# Side-chain substitutions in a nanobody against a four-helix bundle

A lone histidine, the only one in the target, sits on a helix amid acidic side chains, next to a patch of hydrophobic ones. This is the site under study, and the target is a four-helix bundle protein from Bacteroidota. All structures and outcomes here are computed estimates of interface quality, untested by experiment.

Target sequence: MASCRDLKKDINFLANQMIVECFSYMEYSPISNYENVLDILHDVEQLRINLLFKVNNPPENGSIKKYYKDIITEMYDMNIKLLEELNGLSEN

Starting nanobody: DVQLVESGGGLVQAGGSLRLSCAASGFTFSSFGMYWGRQAPGKGREWVSGILVSSDNTYYASSVKGRFTISRDNAKNTLYLQMNNLKPEDTALYYCATSVPRDSGGGRYKTYWGQGTQVTVSS

This is the structural model for those sequences.
Amino acid sequence: MASCRDLKKDINFLANQMIVECFSYMEYSPISNYENVLDILHDVEQLRINLLFKVNNPPENGSIKKYYKDIITEMYDMNIKLLEELNGLSEN
Amino acid sequence: DVQLVESGGGLVQAGGSLRLSCAASGFTFSSFGMYWGRQAPGKGREWVSGILVSSDNTYYASSVKGRFTISRDNAKNTLYLQMNNLKPEDTALYYCATSVPRDSGGGRYKTYWGQGTQVTVSS
């Protein structure tokens, strides 16, 4: 229960951090990649929603420890991927 | 089909207020973030504000922060922008936008923009 609360905090923190990066990008480079930044924002929002759902709805059977470890792994992997996508917009 | 229709623009004196609306249809409004952008004559498009799925998640360009307030009414499928203390540099065509999945199992998202509503701020 305390670990689930902490995981939700981490999910929300990373998502908010990503969203701030997206809006910062748009403010300093508002025109040529606007649509692509909005696509990244959509992915961040969906990632947050899906991960929070998984935290709140564990399966009744199977390894709970592995389940939550897989959520943590997905959170960090997707955060890295989305940051790389955002940074890739600046190359052109 | 996704449709976004803006309204509420007009001519107003500096220091005045306007409230823009964006009527949305053709998608599950409450499931997606919504955004306002603007384009001044002879200039490129710039973002103004965004509101995410949670109505408490709002973001603003630094030029409008503290003066503009974005909100949404999921029951009416309508996005709003309350604009206070308007300045001549706020003169622009204002549009709303969203990104929704193109298909179930499709690949890419598609960004939709409305036609825009003109805001003109006289000094």

Numbering is sequential along each chain and follows no antibody scheme. In the starting model, the binder's Phe32 (CDR1) and Tyr109 (CDR3) rest against that histidine, His42. Binder residues Tyr35, Trp47, Leu52 and Tyr59 cover the hydrophobic patch, which includes the target's Ile19, Phe23, Met26, Leu38 and Leu41. Each mutant is made from the working design, meaning the best so far, and is compared with it.

1. Asparagine in place of Tyr35, with leucine in place of Pro101, is predicted to be deleterious. Tyr35 lies against the target's Phe23, Leu38 and Leu41, while Pro101 makes no lasting contact. The mutant cannot be placed reliably on the target, so its contacts are unknown, but a small polar amide seems a poor match for that greasy surface. The starting sequence remains the working design.

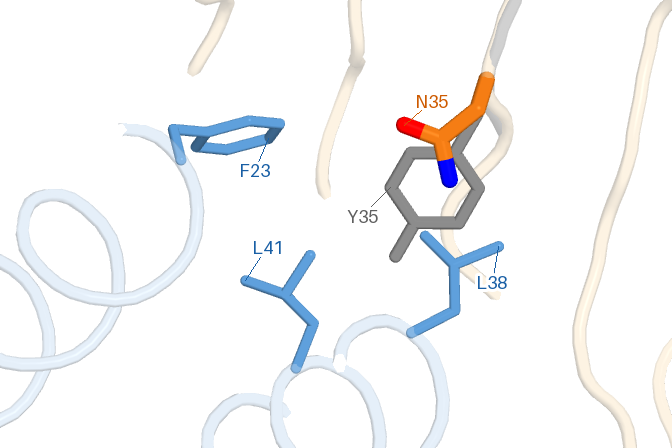
Asparagine (orange) in place of Tyr35 (gray), overlaid on the earlier pose, with target residues Phe23, Leu38 and Leu41 in blue. Dashes in these pictures mark polar contacts in a single prediction; the description keeps to bonds found in a majority of the models.

2. With valine in place of Tyr59 and asparagine in place of Thr111, the mutant ranks far lower. Tyr59 spans the target's Ile19, Val20 and Phe23, and Thr111 meets its Glu35 and Leu38. No dependable binding geometry emerges. Valine is hydrophobic but may be too short to stand in for the ring, though either substitution could be responsible.

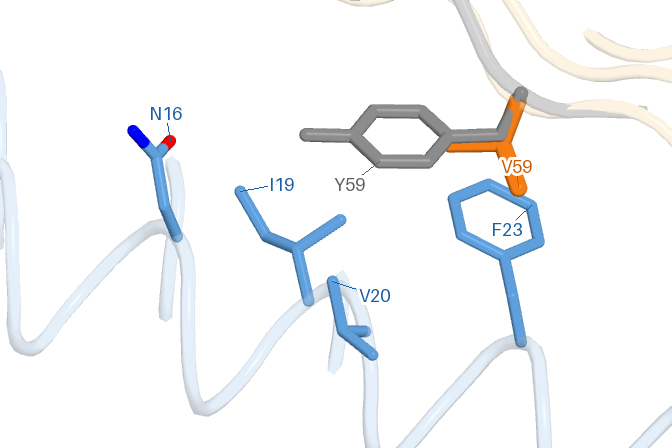
Valine in place of Tyr59, overlaid on the earlier pose beside target Asn16, Ile19, Val20 and Phe23.

3. Glycine in place of Leu52, valine in place of Tyr59 and threonine in place of Ser99 make binding far less likely, by the model. Leu52 contacts the target's Ile19 and Glu45, whereas Ser99 only grazes its Leu38 and His42. Shortening both Leu52 and Tyr59 plausibly uncovers the target around Ile19, but the mutant's position is too uncertain to confirm this.

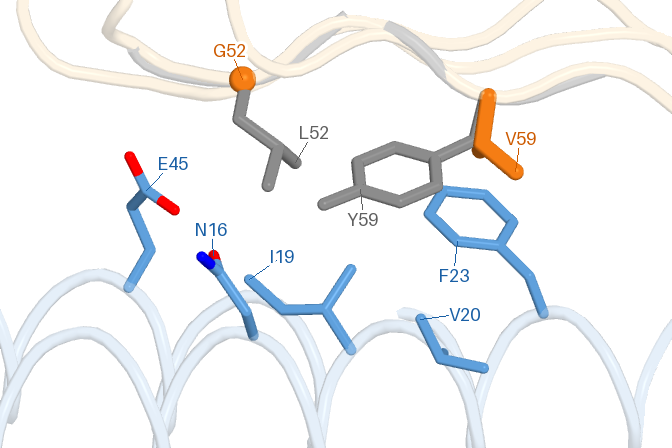
Valine in place of Tyr59 and glycine in place of Leu52, overlaid on the earlier pose with target Asn16, Ile19, Val20, Phe23 and Glu45.

4. Leucine in place of Gly33, with lysine in place of Val53, is predicted to be beneficial. Where glycine has no stable contact, Leu33 reaches the target's Leu38 and Leu41. Lys53 gives up valine's packing against target Glu45 and merely brushes Ile49. Elsewhere, the binder's Trp47 and Ala61 gain contact with target Glu27, while its Phe32 leaves the histidine. Added hydrophobic burial is a reasonable explanation, although the substitutions are not tested separately. Both enter the working design.

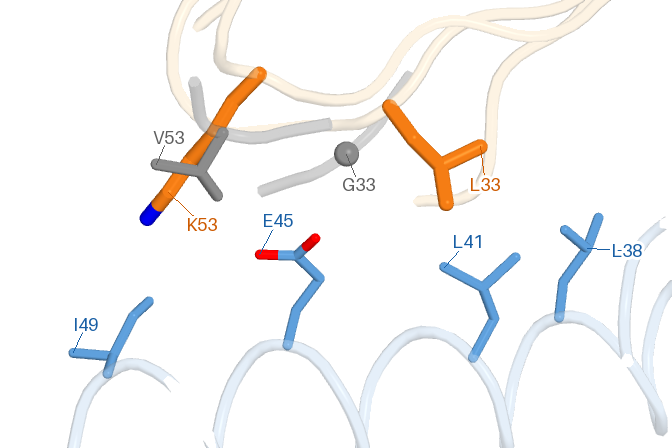
Leucine in place of Gly33 and lysine in place of Val53, with target Leu38, Leu41, Glu45 and Ile49.

5. A mutant carrying asparagine in place of Tyr35, leucine in place of Gly50 and asparagine in place of Arg108 ranks far below the new working design. Tyr35 now contacts the target's Met26, Tyr34 and Leu38, Gly50 skims its Phe23, and Arg108 forms salt bridges with its Asp39 and Asp43. Without a trustworthy model of the complex, lost packing, crowding and lost charge pairing all remain possible causes.

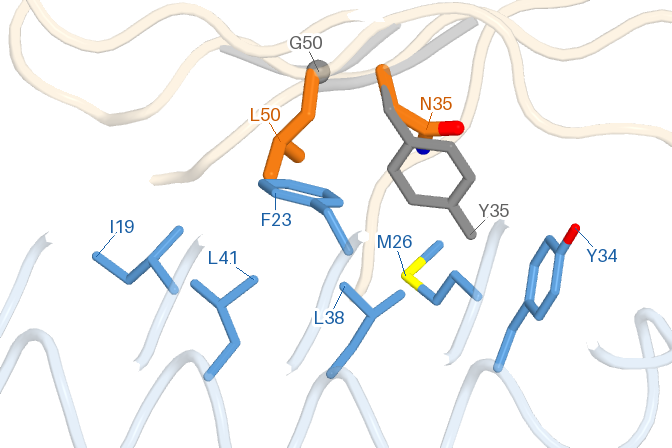
Asparagine in place of Tyr35 and leucine in place of Gly50, overlaid on the earlier pose with target Ile19, Phe23, Met26, Tyr34, Leu38 and Leu41.

6. Leucine in place of Gly50, asparagine in place of Arg108 and arginine in place of Tyr109 are together predicted to be very harmful. Tyr109 leans on the target's Asp39 and His42, and its backbone hydrogen-bonds to that aspartate. The new contacts are unresolved, but moving the arginine one position along evidently fails to rescue this combination.

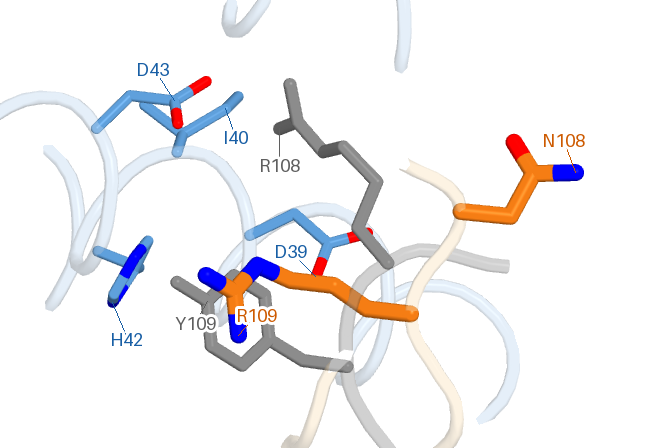
Arginine in place of Tyr109 and asparagine in place of Arg108, near target Asp39, Ile40, His42 and Asp43.

7. Proline in place of Gly105, with threonine in place of Tyr109, ranks lower. Neither residue at 105 holds a contact. Thr109 keeps the backbone bond to target Asp39 and the contact with His42, adds a side-chain hydrogen bond to Asp39 and touches Leu38. However, the binder's Tyr59 loses a hydrogen bond to target Asn16, and its Arg108 stops packing against Asp39. These losses, or proline's restriction of the loop, may outweigh the gains.

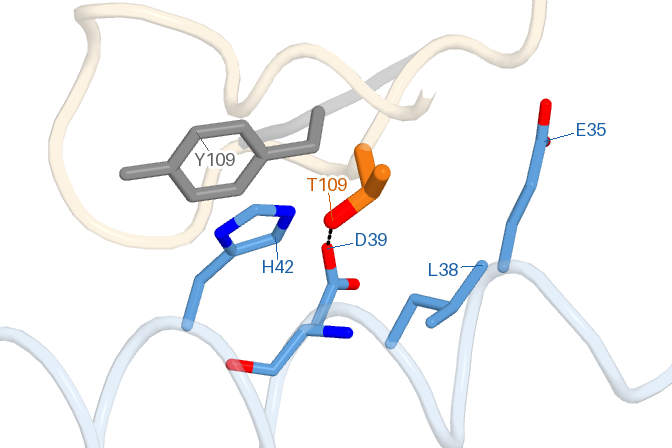
Threonine in place of Tyr109, with target Glu35, Leu38, Asp39 and His42.

8. Threonine in place of Ser55 and threonine in place of Tyr109 leave the nanobody less likely to bind, by the model. Position 55 has no steady partner before or after. Thr109 again hydrogen-bonds to target Asp39, but the bonds from binder Tyr59 to target Asn16 and from the binder's Thr111 backbone to target Glu35 disappear. A new local bond need not improve the whole interface.

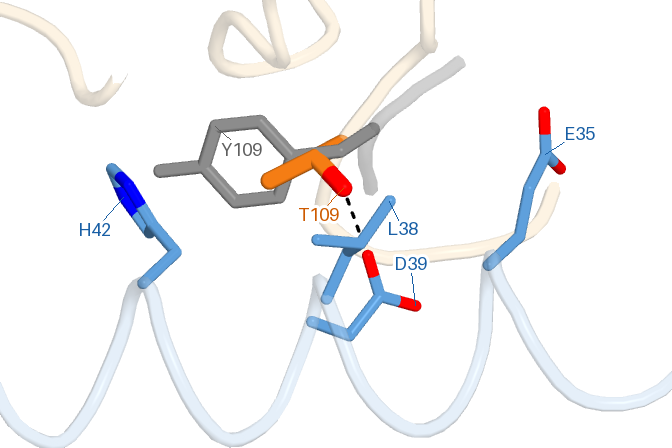
Threonine in place of Tyr109, beside target Glu35, Leu38, Asp39 and His42.

9. The pairing of histidine in place of Arg102 with lysine in place of Tyr109 is predicted to be strongly deleterious. Arg102 forms a salt bridge with the target's Glu35, which a shorter, mostly uncharged histidine is unlikely to preserve. The tyrosine ring against target His42 goes too, and the model settles on no clear arrangement.

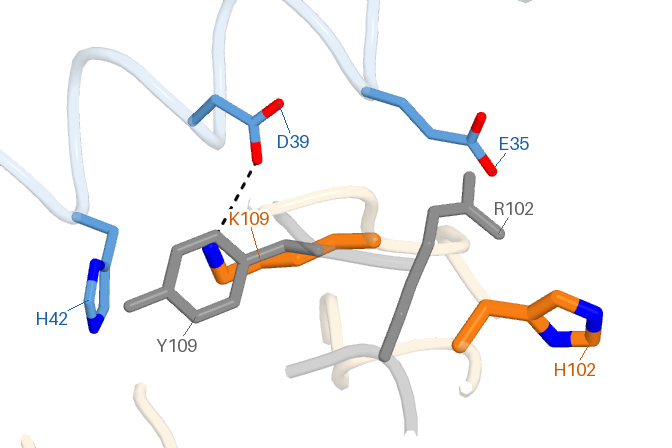
Lysine in place of Tyr109 and histidine in place of Arg102, with target Glu35, Asp39 and His42.

10. With phenylalanine in place of Leu33, arginine in place of Tyr35 and arginine in place of Tyr109, the mutant ranks much lower. Leu33 and Tyr35 both cover the hydrophobic surface around target Leu38. The mutant's placement is unreliable, but extra bulk and a charge that is costly to bury could each disrupt that region.

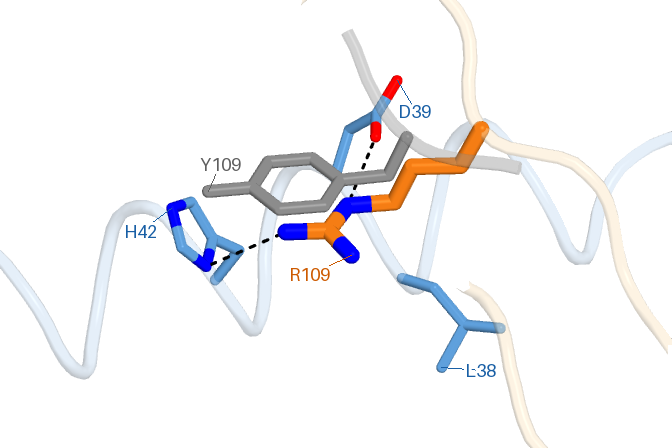
Arginine in place of Tyr109, near target Leu38, Asp39 and His42.

11. Valine in place of Lys53, threonine in place of Tyr109 and proline in place of Lys110 are predicted to be very harmful. The lysines make only glancing contact, with target Ile49 and Glu35 respectively, so their contacts explain little, and no credible complex results. Proline may distort the backbone between binder residues 109 and 111, both of which hydrogen-bond to the target through their main chain.

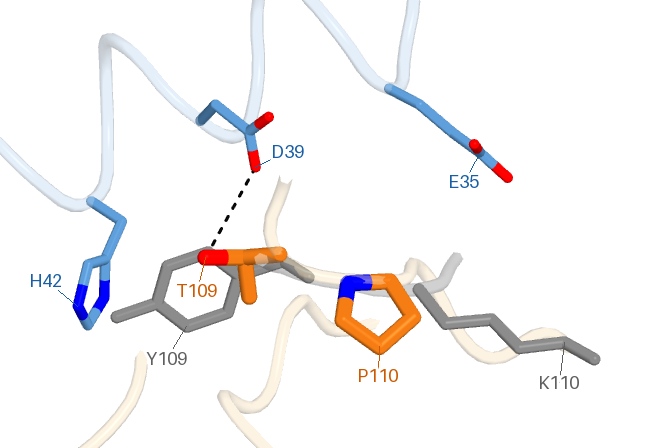
Threonine in place of Tyr109 and proline in place of Lys110, with target Glu35, Asp39 and His42.

12. Proline in place of Arg108, alongside threonine in place of Tyr109, makes binding much less likely, by the model. Proline cannot reproduce arginine's salt bridges to the target's Asp39 and Asp43, and it also constrains the loop. Either effect might explain why this mutant finds no convincing fit.

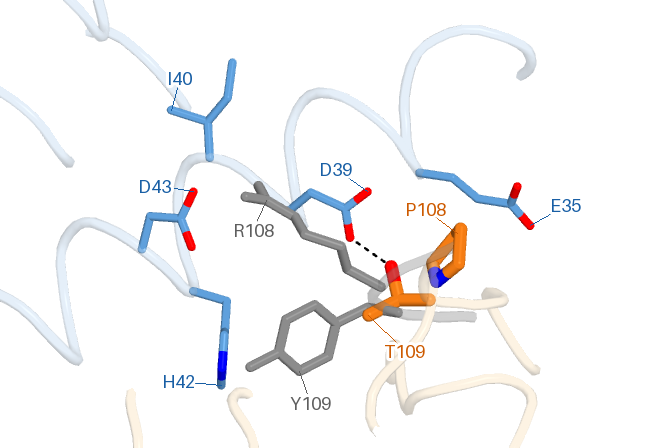
Threonine in place of Tyr109 and proline in place of Arg108, with target Glu35, Asp39, Ile40, His42 and Asp43.

13. Valine in place of Arg108 and aspartate in place of Thr111 give a mutant that ranks far lower. Thr111 sits against the target's Glu35 and bonds to it through the backbone. The new geometry is uncertain, but removing a positive charge while adding a negative one probably suits this acidic surface badly.

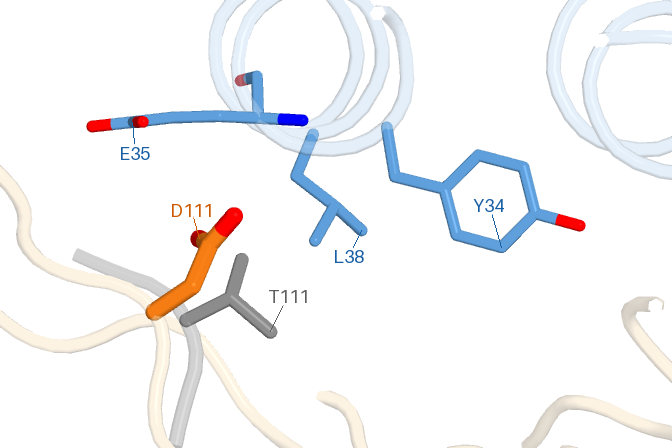
Aspartate in place of Thr111, beside target Tyr34, Glu35 and Leu38.

14. Valine in place of Tyr35, with lysine in place of Tyr109, is predicted to be deleterious. Val35 retains target Leu38 but no longer reaches Met26 or Tyr34. Lys109 still lies along target Asp39 and His42 and gains a salt bridge to Asp43, yet the binder's Arg102 loses its bridge to target Glu35. The new charge pair apparently does not make up for what is lost.

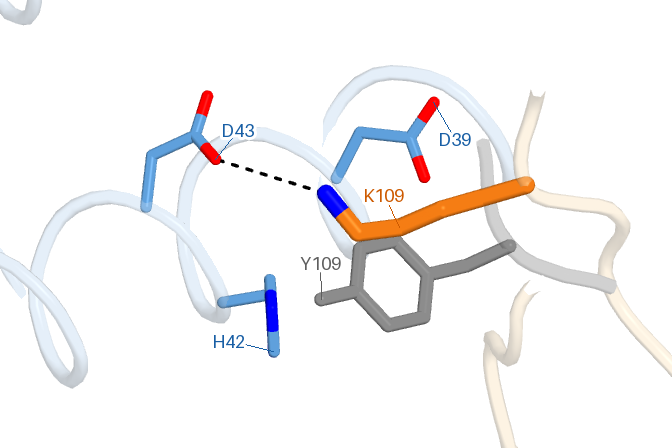
Lysine in place of Tyr109, with target Asp39, His42 and Asp43.

15. With serine in place of Phe29, valine in place of Ser99 and threonine in place of Tyr109, the mutant ranks far higher. Position 29 has no lasting contact in either form, Val99 meets target Leu38 as serine does, and Thr109 bonds to target Asp39 through both backbone and side chain. CDR1 contacts rearrange: Phe32 gains the target's Leu41 and His42, Leu33 moves from its Leu38 and Leu41 to its Phe23, and Tyr35 loses its hold on target Met26. Valine may suit a leucine neighbor better than serine does, but no substitution is isolated, and Thr109 also appears in mutants that rank lower. All three join the working design.

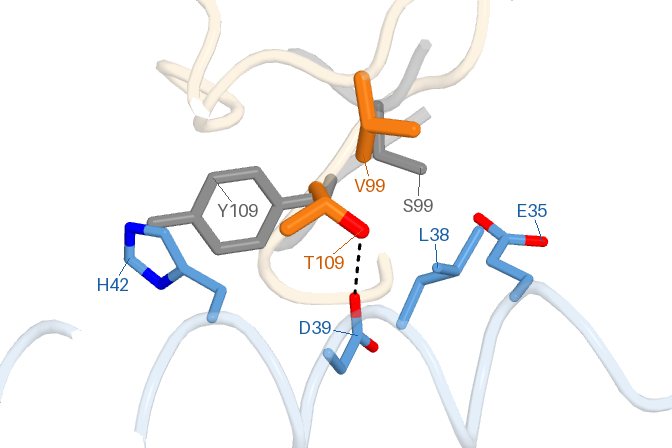
Threonine in place of Tyr109 and valine in place of Ser99, with target Glu35, Leu38, Asp39 and His42.

16. Glycine in place of Leu33, with serine in place of Gly107, is predicted to be strongly deleterious. Gly33 loses target Phe23 and only grazes Glu45, while Ser107 drops a faint contact with target Asp39. The binder's Tyr35 picks up the target's Phe23, Leu38 and Leu41, but binder Phe32 leaves Leu41 and the Arg102 salt bridge breaks. This suggests that Leu33 helps seat the wider interface.

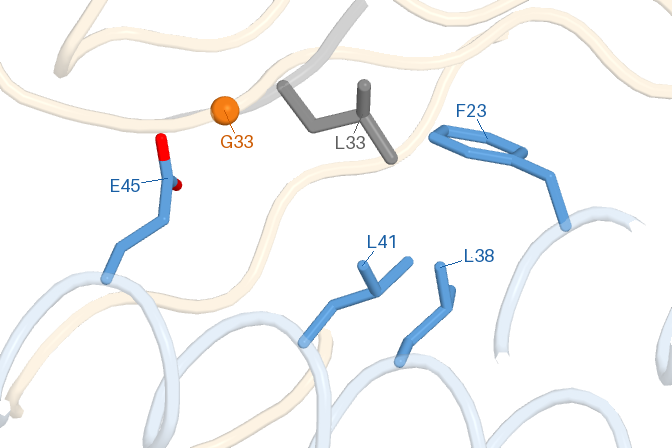
Glycine in place of Leu33, with target Phe23, Leu38, Leu41 and Glu45.

17. Tryptophan in place of Leu33 and histidine in place of Thr109 make the nanobody far less likely to bind, by the model. Larger rings replace the leucine against target Phe23 and the threonine bonded to target Asp39. Crowding is a plausible cause, though the complex is too poorly defined to show it.

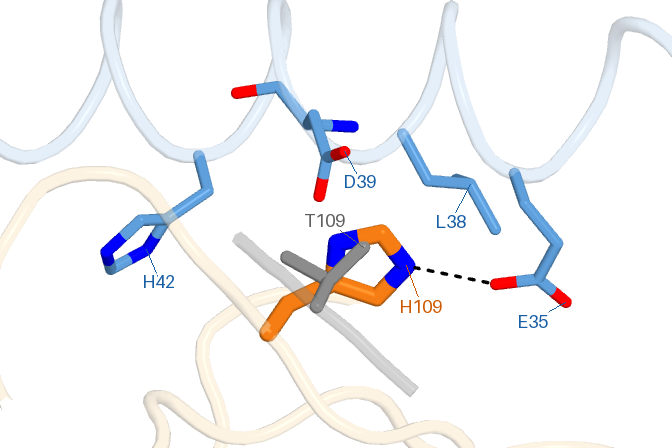
Histidine in place of Thr109, near target Glu35, Leu38, Asp39 and His42.

18. The mutant with glycine in place of Leu33 and serine in place of Thr109 ranks much lower. Ser109 keeps a side-chain hydrogen bond to target Asp39 but loses the backbone bond and the contact with His42, and the nanobody shifts on the target. The changes at binder Tyr35, Phe32 and Arg102 repeat those of mutant 16, pointing to the shared loss of Leu33 as a likely cause.

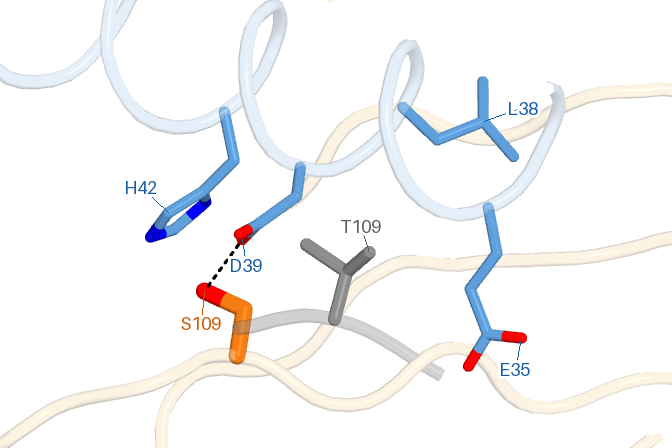
Serine in place of Thr109, beside target Glu35, Leu38, Asp39 and His42.

19. Tyrosine in place of Phe32, isoleucine in place of Leu52 and valine in place of Thr109 are together predicted to be neutral. Tyr32 keeps the target's Leu41 and His42 and adds a hydrogen bond to its Leu38 backbone. Ile52 trades target Ile19 for Glu45. Val109 lacks threonine's hydroxyl but preserves the backbone bond and fits against target Leu38, Asp39 and His42. Binder Thr111 gains bonds to target Glu35, while binder Arg108 loses its bridge to target Asp43. Gains and losses seem to cancel, and the working design is unchanged.

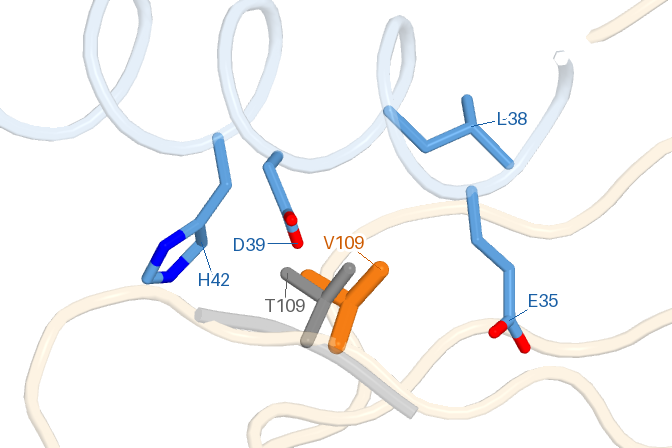
Valine in place of Thr109, with target Glu35, Leu38, Asp39 and His42.

The best design overall is mutant 15, which carries serine in place of Phe29, leucine in place of Gly33, lysine in place of Val53, valine in place of Ser99 and threonine in place of Tyr109. It ranks far higher than the start, and its interface is predicted with moderate confidence.

Final nanobody: DVQLVESGGGLVQAGGSLRLSCAASGFTSSSFLMYWGRQAPGKGREWVSGILKSSDNTYYASSVKGRFTISRDNAKNTLYLQMNNLKPEDTALYYCATVVPRDSGGGRTKTYWGQGTQVTVSS

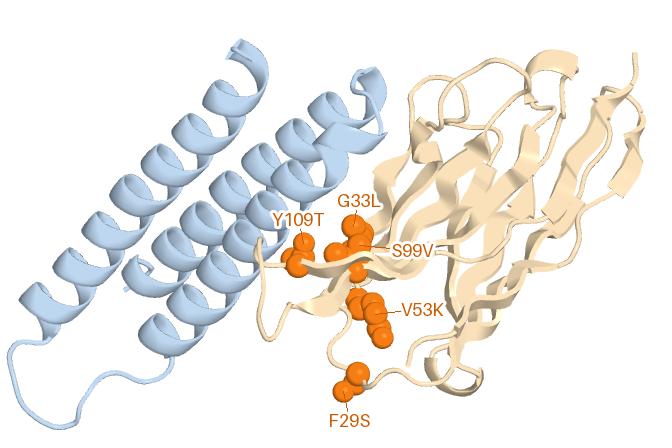
The whole final complex, with the target pale blue, the binder pale orange and the side chains that differ from the start as orange spheres.

On the hydrophobic part of this target, the predictions favor well-fitted nonpolar side chains. These are an aromatic ring at binder position 32 against the target's Leu41 and His42, leucine at 33 against its Phe23, and valine at 99 against its Leu38, with binder Leu52 and Tyr59 covering target Ile19. The framework contributes too, although it is never varied here: Trp47 spans the target's Phe23, Met26, Glu27 and Tyr34, and Ser62 hydrogen-bonds to that glutamate.

On the acidic part, they favor arginines at binder positions 102 and 108, the first paired with the target's Glu35 and the second with its Asp39, Asp43 and Glu85. At 109, a compact branched residue, threonine or perhaps valine, suits the final design by keeping the backbone bond to target Asp39 and the contact with His42, though threonine does not bring a gain in every combination.

Because every mutant combines substitutions, the cautions are inferences. The predictions disfavor glycine or a large ring at binder position 33, replacing Tyr35 or Tyr59, removing either interface arginine, an acid at 111, and proline at 105, 108 or 110. Every mutant with lysine or arginine at 109 also ranks lower, so even this acidic surface appears to reward positive charge only at particular positions.